# Editing an antibody Fv against a winged helix-turn-helix regulator

The target is a winged helix-turn-helix transcriptional regulator from the TACK group.

Target sequence: MPCGRRSTRKEKPVEGGKEGAKLDDLSKKILDTMKKLGKPVKCGDIAKELGVPVQQVTGKMRSLMKSGLVKKGEGGTYTLA

Starting Fv, numbered sequentially along each chain: VH: QVQLVQSGAEVKKPGASVKVSCKASGYTFDNFWMHWVRQAPGQGLEWMGTIFPGVDIINYAQKFQGRVSMTRDTSTSTVYMELSSLRYEDTAVYYCARAVVYDDDDDDTPAQVTLDYWGQGTLVTVSS VL: QSVLTQPASVSGSPGQSITISCTGTSSDVGYGGYFSWYQQHPGKAPKLMIYEDSKRASGVSSRFSGSKSGNTASLTISGLQAEDEADYYCFSSVDVSNVVFGGGTKLTVL

Structure prediction before any mutation:
């Protein structure tokens, strides 16, 4: 599944850019999974590997990108930074 | 208060390796990128690469690819930079610097990288 | 490797204003990125002055201001003081690993 989120929806920036990337357990598992897969992947691929609903993965991607840990690839894929 | 304390000065011969440490305190070590920057005598700042200690994500500047290795020890909140096959032109002060990475928009906007705290620097001299 | 071009030196008298320029030489660096500025006194580590093109770091005097137009960032120091004599580096970032420093500018206060 592609990791598309509506790009026009805005959220307030994470306060605590000075506090760094506050990663919860799911975010760490997403990053570890992306490391293991080692290629551009869609949120569906990550969700399948983790055994979680894809919506949980898509819900984390914005914060992971804002922390500089994930970047967009082509075709709705993501890579580690 | 954030502090980055680096290991002491080193003198090495050409062809040797050097490993510089940077011990962090006063913040959550795992949550911030750590960058390495060097400065040859009388010269400018040169970016060498970065590591994210929490997940061990590492990127090296192309110039140093193959000669630089960055590692970390989360139990001691310490990052290491090792530079191998040393040459005379590797004589420099080596700095670690904590990065704040910040994005104010999710529309493919590039991330702001800011080096807000720096170590005191480690002089590495390559001399025969 | 991408290059950010700064003048090698600038000078000013106490009380004057000066501006240090920083221009990207490729379409990737300096165009789509954010600039920050670092001050370095002799023998000391660099200190963050300006980030996100124009925001002052905590504790930095309002005499320091930053701006960007196209691929050129500018650092302006008003009311020059002797302690402003230092080297100044611009830094451009596009992502966490696509970053570069300018060559540095030596500011002399005469």
């Amino acid at each position: 599944m592609p990791c598309g989120r509506r790009s026009t929806r805005k959220e307030k920036p994470v306060e605590g850019g000075k506090e760094g990337a506050k990663l919860d357990d799911l975010s760490k598992k997403i990053l570890d999974t992306m490391k293991k897969l080692g290629k551009p992947v869609k949120c569906g691929d990550i969700a399948k590997e983790l055994g979680v609903p894809v919506q949980q993965v898509t819900g984390k991607m914005r914060s992971l990108m804002k922390s500089g840990l994930v970047k967009k690839g082509e075709g709705g894929t993501y890579t580690l930074a | 208060q954030v502090q980055l304390v680096q290991s002491g000065a080193e003198v090495k011969k050409p062809g040797a390796s050097v490993k510089v440490s940077c011990k962090a305190s006063g913040y959550t070590f795992d949550n911030f990128w750590m960058h390495w920057v060097r400065q040859a005598p009388g010269q400018g700042l040169e970016w060498m690469g970065t590591i994210f200690p929490g997940v061990d994500i590492i990127n090296y500047a192309q110039k140093f690819q193959g000669r630089v290795s960055m590692t970390r020890d989360t139990s001691t909140s310490t990052v290491y930079m090792e530079l191998s096959s040393l040459r005379y032109e590797d004589t420099a002060v080596y700095y670690c610097a904590r990065a704040v990475v910040y994005d104010d928009d999710d529309d493919d906007t590039p991330a702001q990288v800011t080096l807000d705290y720096w170590g005191q620097g480690t002089l590495v001299t390559v001399s025969s | 490797q991408s290059v950010l071009t700064q003048p090698a030196s600038v000078s000013g008298s106490p009380g004057q204003s000066i501006t240090i320029s920083c221009t990207g030489t490729s379409s990737d660096v300096g165009y789509g990125g954010y600039f920050s500025w670092y001050q370095q006194h002799p023998g000391k580590a660099p200190k963050l002055m300006i980030y996100e093109d124009s925001k002052r770091a905590s504790g930095v005097s309002s005499r320091f201001s930053g701006s960007k137009s196209g691929n050129t960032a500018s650092l302006t120091i008003s009311g020059l003081q002797a302690e402003d004599e230092a080297d100044y580096y611009c830094f451009s970032s596009v992502d966490v690993s696509n970053v570069v420093f300018g060559g540095g500018t030596k500011l002399t206060v005469l």

All structures and effects on binding described here are computed predictions, not measurements.

## 1. Heavy F52M/D108W

Heavy F52M/D108W is predicted to be deleterious. In the starting design, the first incumbent, heavy F52 in CDR-H2 rests against target A21, L23 and L69, while heavy D108 in CDR-H3 forms a salt bridge with target K72. The variant cannot be placed reliably, but losing either the aromatic ring or the charge could explain the decline.

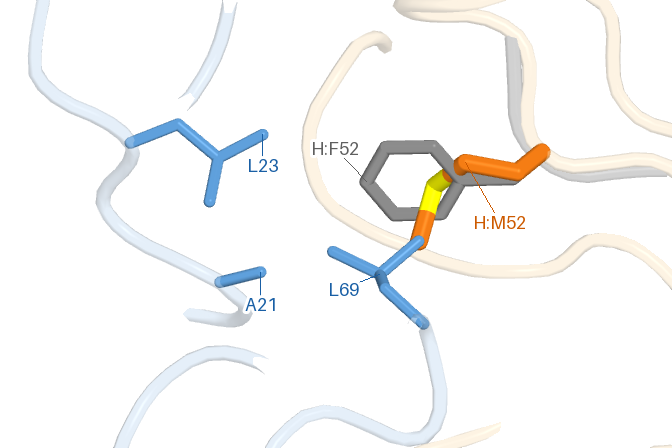
Heavy F52M overlaid on the incumbent's pose near target A21, L23 and L69, with the old side chain gray, the new one orange and target residues blue. These views use one predicted model apiece and draw its polar contacts as dashes; a bond that most other predictions lack is treated as absent in the text.

## 2. Heavy F52K/I57R and light D95Q

With heavy F52K/I57R and light D95Q, predicted affinity falls sharply. Heavy I57 originally grazes target L69, L80 and A81, and light D95 grazes target K71. No dependable binding mode emerges. The heavy edits bring positive charges to a nonpolar patch on a lysine-rich target, a likely mismatch.

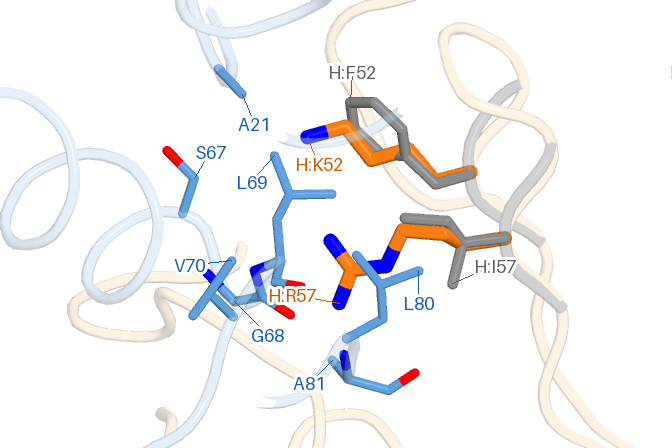
Heavy F52K/I57R overlaid on the incumbent's pose near target A21, L69 and L80.

## 3. Heavy I57R/D108E and light D95K

Predicted affinity falls for heavy I57R/D108E with light D95K, and the variant's placement is uncertain. Glutamate keeps the charge that pairs with target K72, though on a longer side chain. Light K95 may repel target K71, and arginine may suit the leucines near heavy position 57 poorly.

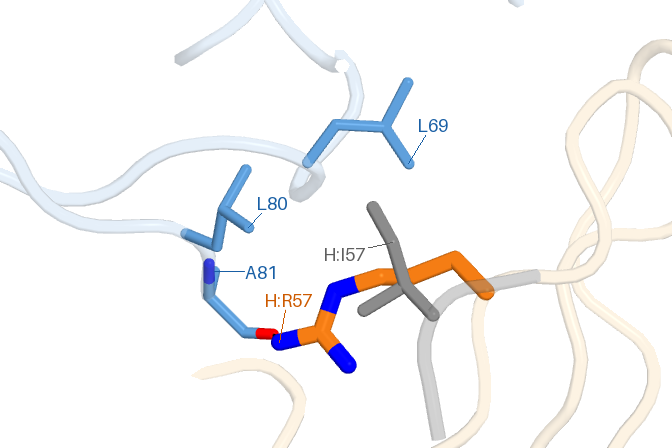
Heavy I57R beside target L69, L80 and A81.

## 4. Heavy I57Y/N59D

Heavy I57Y/N59D is predicted to be strongly deleterious. In the incumbent, heavy N59 in CDR-H2 hydrogen-bonds to the backbone of target A81, the last residue of the chain. Aspartate lacks asparagine's side-chain donor, and tyrosine may crowd target L69 and L80. Without a trustworthy model of the complex, both explanations remain conjecture.

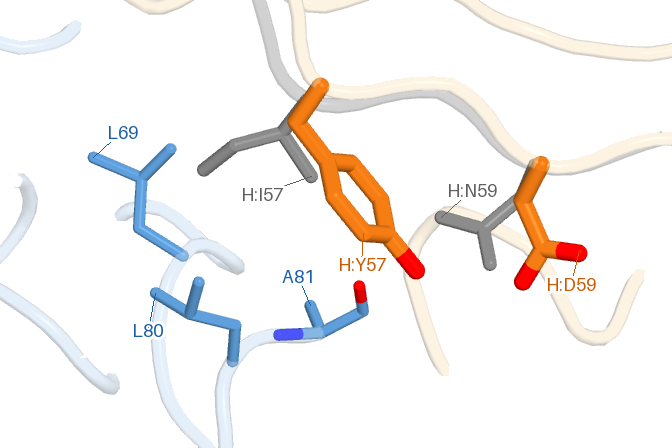
Heavy I57Y/N59D overlaid on the incumbent's pose near target L69, L80 and A81.

## 5. Heavy W33L/V55D/D107T

A large fall in predicted affinity follows heavy W33L/V55D/D107T. Heavy W33 in CDR-H1 normally covers target G68 and L69 and hydrogen-bonds to the target S67 backbone. Heavy V55 meets target L31, and heavy D107 meets target S7. The new arrangement is unresolved, but leucine cannot supply the indole's hydrogen bond, and aspartate is probably a poor partner for target L31.

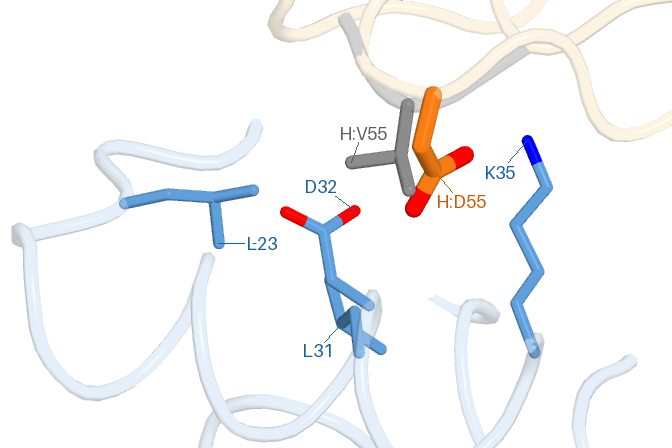
Heavy V55D overlaid on the incumbent's pose near target L23, L31 and K35.

## 6. Heavy F32D/Y102L

Heavy F32D/Y102L is predicted to be neutral, so the incumbent stays. Heavy F32 in CDR-H1 lies along the target loop K18–G20, and heavy Y102 in CDR-H3 touches target P13. Neither replacement keeps a lasting contact, and the Fv repositions, separating heavy F52 from target A21. The contacts do not explain why these losses cost so little.

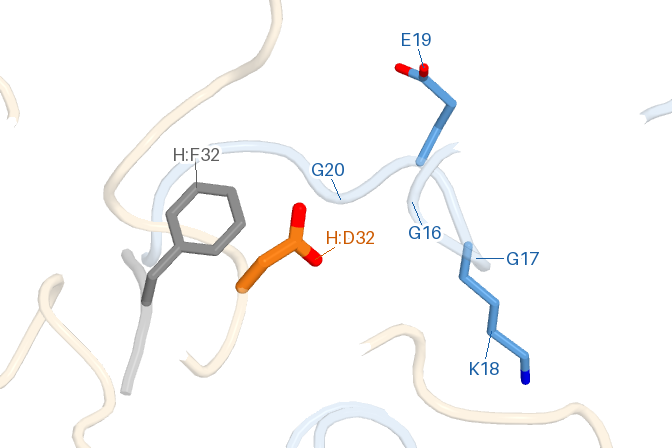
Heavy F32D beside target residues G16 to G20.

## 7. Heavy D103A/D104S

Predicted affinity rises with heavy D103A/D104S, in CDR-H3. Heavy D103 only brushes target K66, whereas alanine settles against it and forms a backbone-to-backbone hydrogen bond. Heavy D104 has no regular partner, and serine lightly touches target E11 and M65. Light V96 also reaches target A81, although heavy W33 loses its bond to target S67.

Removing charge from this run of aspartates may let the loop approach more closely. The variant becomes the incumbent.

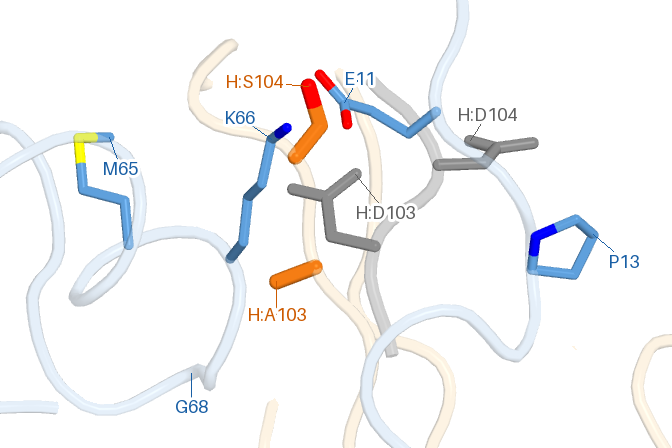
Heavy D103A/D104S near target E11, M65 and K66.

## 8. Heavy I57L and light F35D

Heavy I57L with light F35D is predicted to be beneficial, and both edits are carried forward. Leucine sits firmly against the target strand residue L80, which isoleucine only skims, and heavy V55 gains contact with target K28. Moving the branch farther from the backbone plausibly improves the fit. Light position 35, in CDR-L1, has no persistent target contact either way, but an indirect contribution remains possible.

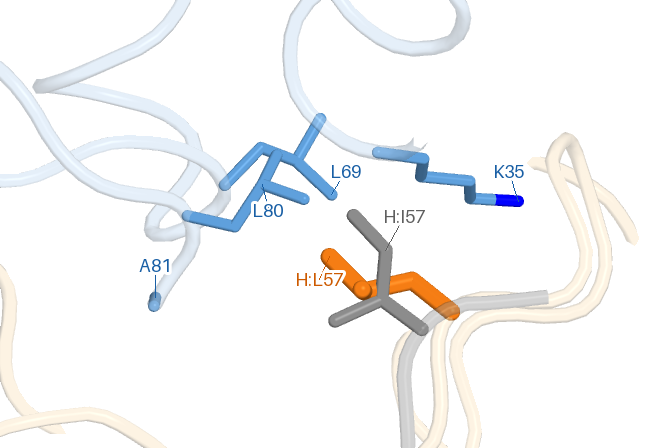
Heavy I57L near target L69, L80 and A81.

## 9. Heavy F32Q/A103L/D107P

For heavy F32Q/A103L/D107P, predicted affinity falls steeply. In the current incumbent, heavy D107 forms a salt bridge with the target helix residue R62 and touches target M65 and K72. Proline instead meets target S7. Heavy L103 contacts target V14, M65 and K66 but lacks the backbone bond that alanine now makes with target V14, and heavy Q32 only skims the target loop.

The Fv moves, and heavy D30 gains a salt bridge with target K22, while heavy N31 loses its backbone pairing with target A21. The new contacts apparently fail to compensate.

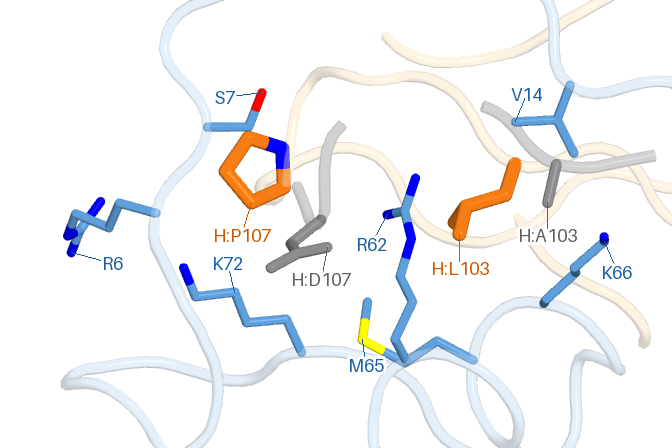
Heavy A103L/D107P near target S7, V14, R62 and K66.

## 10. Heavy F32Y/S104G

Heavy F32Y/S104G is predicted to be deleterious. Tyrosine adds a hydrogen bond to the target G20 backbone but leaves target K18, and glycine gives up serine's faint contacts with target V14 and K66. The Fv also moves, pairing heavy D107 with target K72. The contacts give no clear cause, though glycine may loosen CDR-H3.

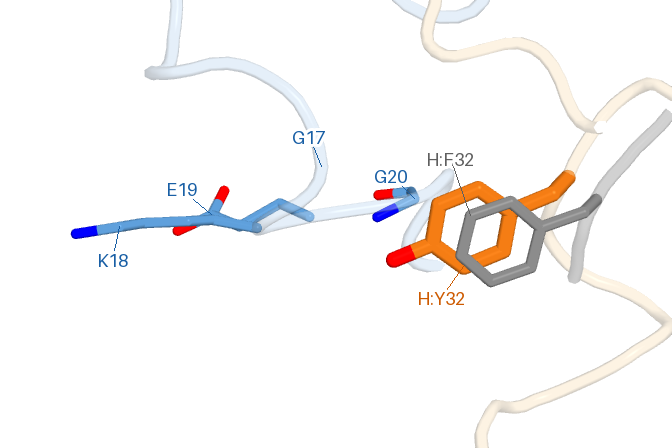
Heavy F32Y beside target residues G17 to G20.

## 11. Heavy W33I/N59F/A111W

Predicted affinity falls heavily with heavy W33I/N59F/A111W, and the model finds no convincing placement. Neither isoleucine nor phenylalanine can make the side-chain hydrogen bonds that heavy W33 and N59 form in the incumbent, to target S67 and A81 respectively. Heavy A111 in CDR-H3 sits just within reach of target M65, K66 and G68, where tryptophan may be too large.

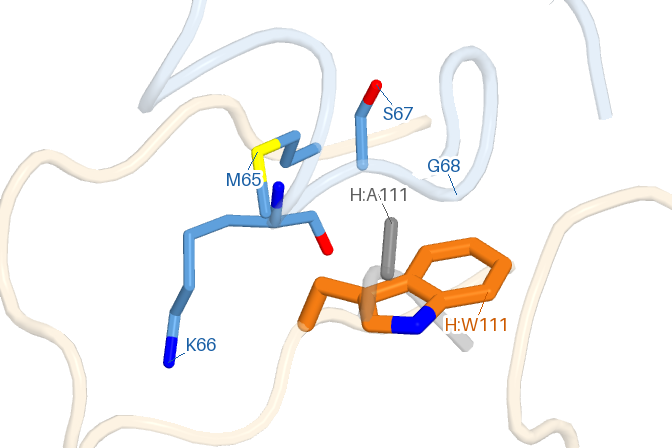
Heavy A111W beside target residues M65 to G68.

## 12. Heavy F52I/D105W

Heavy F52I/D105W is predicted to be severely deleterious. The incumbent's heavy D105 forms salt bridges with target R62 and K66, which tryptophan cannot do. Isoleucine also replaces the flat ring against target A21 and L69. Either loss could matter, and the variant's geometry is too uncertain to interpret.

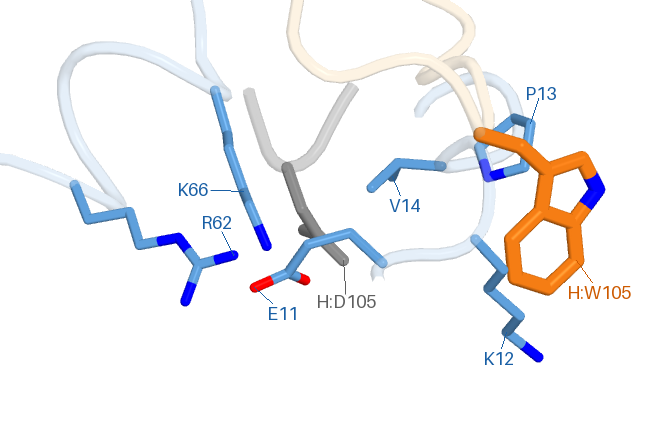
Heavy D105W overlaid on the incumbent's pose near target R62 and K66.

## 13. Heavy D56G/L57I/Y102W

With heavy D56G/L57I/Y102W, predicted affinity falls. Tryptophan reaches target K12 and P13, where tyrosine merely brushes target G16. However, heavy G56 loses the backbone hydrogen bond to target K35, heavy I57 loosens the contact with target L80, and heavy A103 leaves target K66. The result is consistent with a preference for leucine at heavy position 57, without isolating it.

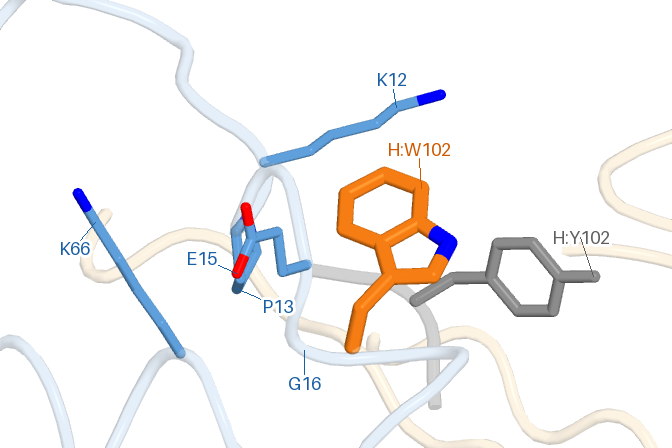
Heavy Y102W near target K12, P13 and G16.

## 14. Heavy F29L/N31D/A111P

Heavy F29L/N31D/A111P is predicted to be beneficial and becomes the incumbent. Heavy D31 in CDR-H1 keeps asparagine's contacts with target G20 and A21, including the backbone bond, and adds contact with target K22, whose charge should suit it. Heavy P111 presses against target K66 more fully than alanine does and may stiffen CDR-H3.

Heavy S104 gains a backbone bond to that lysine, while heavy V55 leaves target K28. Heavy position 29 stays clear of the target. No single edit can be credited.

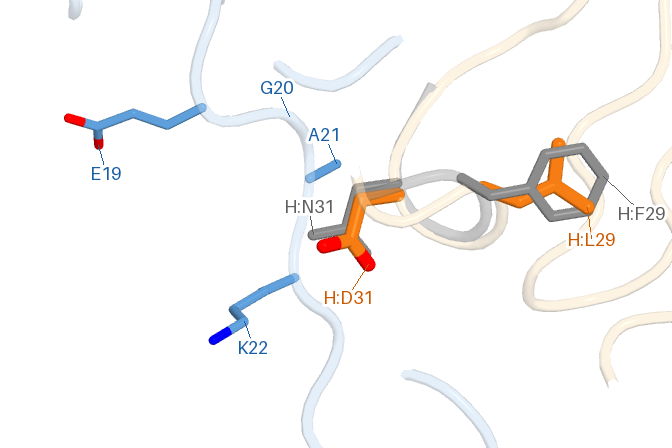
Heavy N31D/F29L near target G20, A21 and K22.

## 15. Heavy F52W/V55T/Y102F

Predicted affinity falls markedly for heavy F52W/V55T/Y102F. Tryptophan retains the contacts with target A21 and L69, but threonine only grazes target L31 and loses valine's backbone bond to target K35. Heavy F102 slips from target G16 to a faint contact with target G17, and heavy S104 and P111 both disengage from target K66. Even conservative edits can apparently disturb the wider fit.

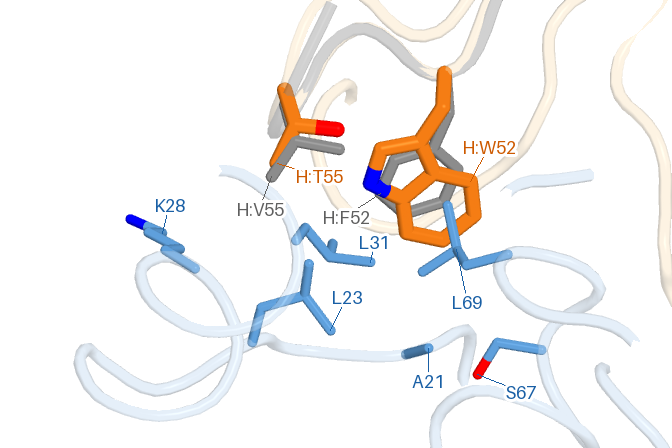
Heavy F52W/V55T near target A21, L31 and L69.

## What the target favors

The best design carries heavy F29L/N31D/I57L/D103A/D104S/A111P and light F35D. Its predicted affinity is far higher than that of the starting Fv, and its interface is modelled with moderate confidence.

Final sequences: VH: QVQLVQSGAEVKKPGASVKVSCKASGYTLDDFWMHWVRQAPGQGLEWMGTIFPGVDLINYAQKFQGRVSMTRDTSTSTVYMELSSLRYEDTAVYYCARAVVYASDDDDTPPQVTLDYWGQGTLVTVSS VL: QSVLTQPASVSGSPGQSITISCTGTSSDVGYGGYDSWYQQHPGKAPKLMIYEDSKRASGVSSRFSGSKSGNTASLTISGLQAEDEADYYCFSSVDVSNVVFGGGTKLTVL

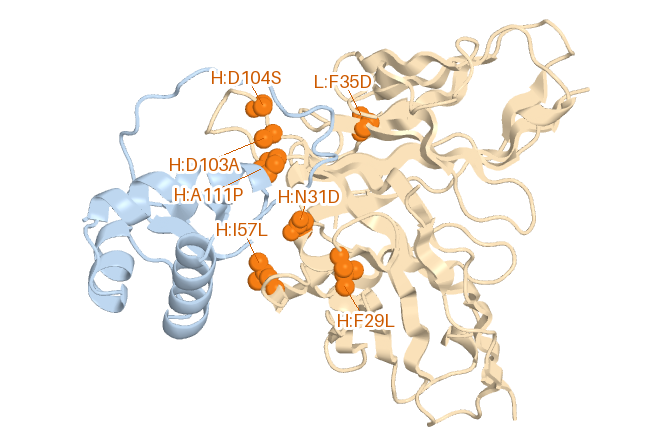
The final complex, with the target pale blue, the binder pale orange and side chains that differ from the start as orange spheres.

The heavy chain carries the interface, and because the edits come in groups, individual preferences are inferences. Against target A21, L31 and L69, the predictions favor nonpolar side chains: heavy F52, V55 and L57. They also favor heavy W33 and N59, which hydrogen-bond to the backbone of target S67 and A81. Heavy D31 suits target G20–K22, while the neighboring loop contacts of heavy F32 and Y102 appear more dispensable.

Around target K66, the predictions favor compact, uncharged heavy A103, S104 and P111. Acidic residues appear useful where they find basic partners: heavy D107 with target R62, heavy D108 with target K72, and heavy D105 in an earlier incumbent. The predictions argue against adding charge to the nonpolar patch, putting bulky rings at heavy positions 105 and 111, or removing the hydrogen-bond donors at heavy positions 33 and 59.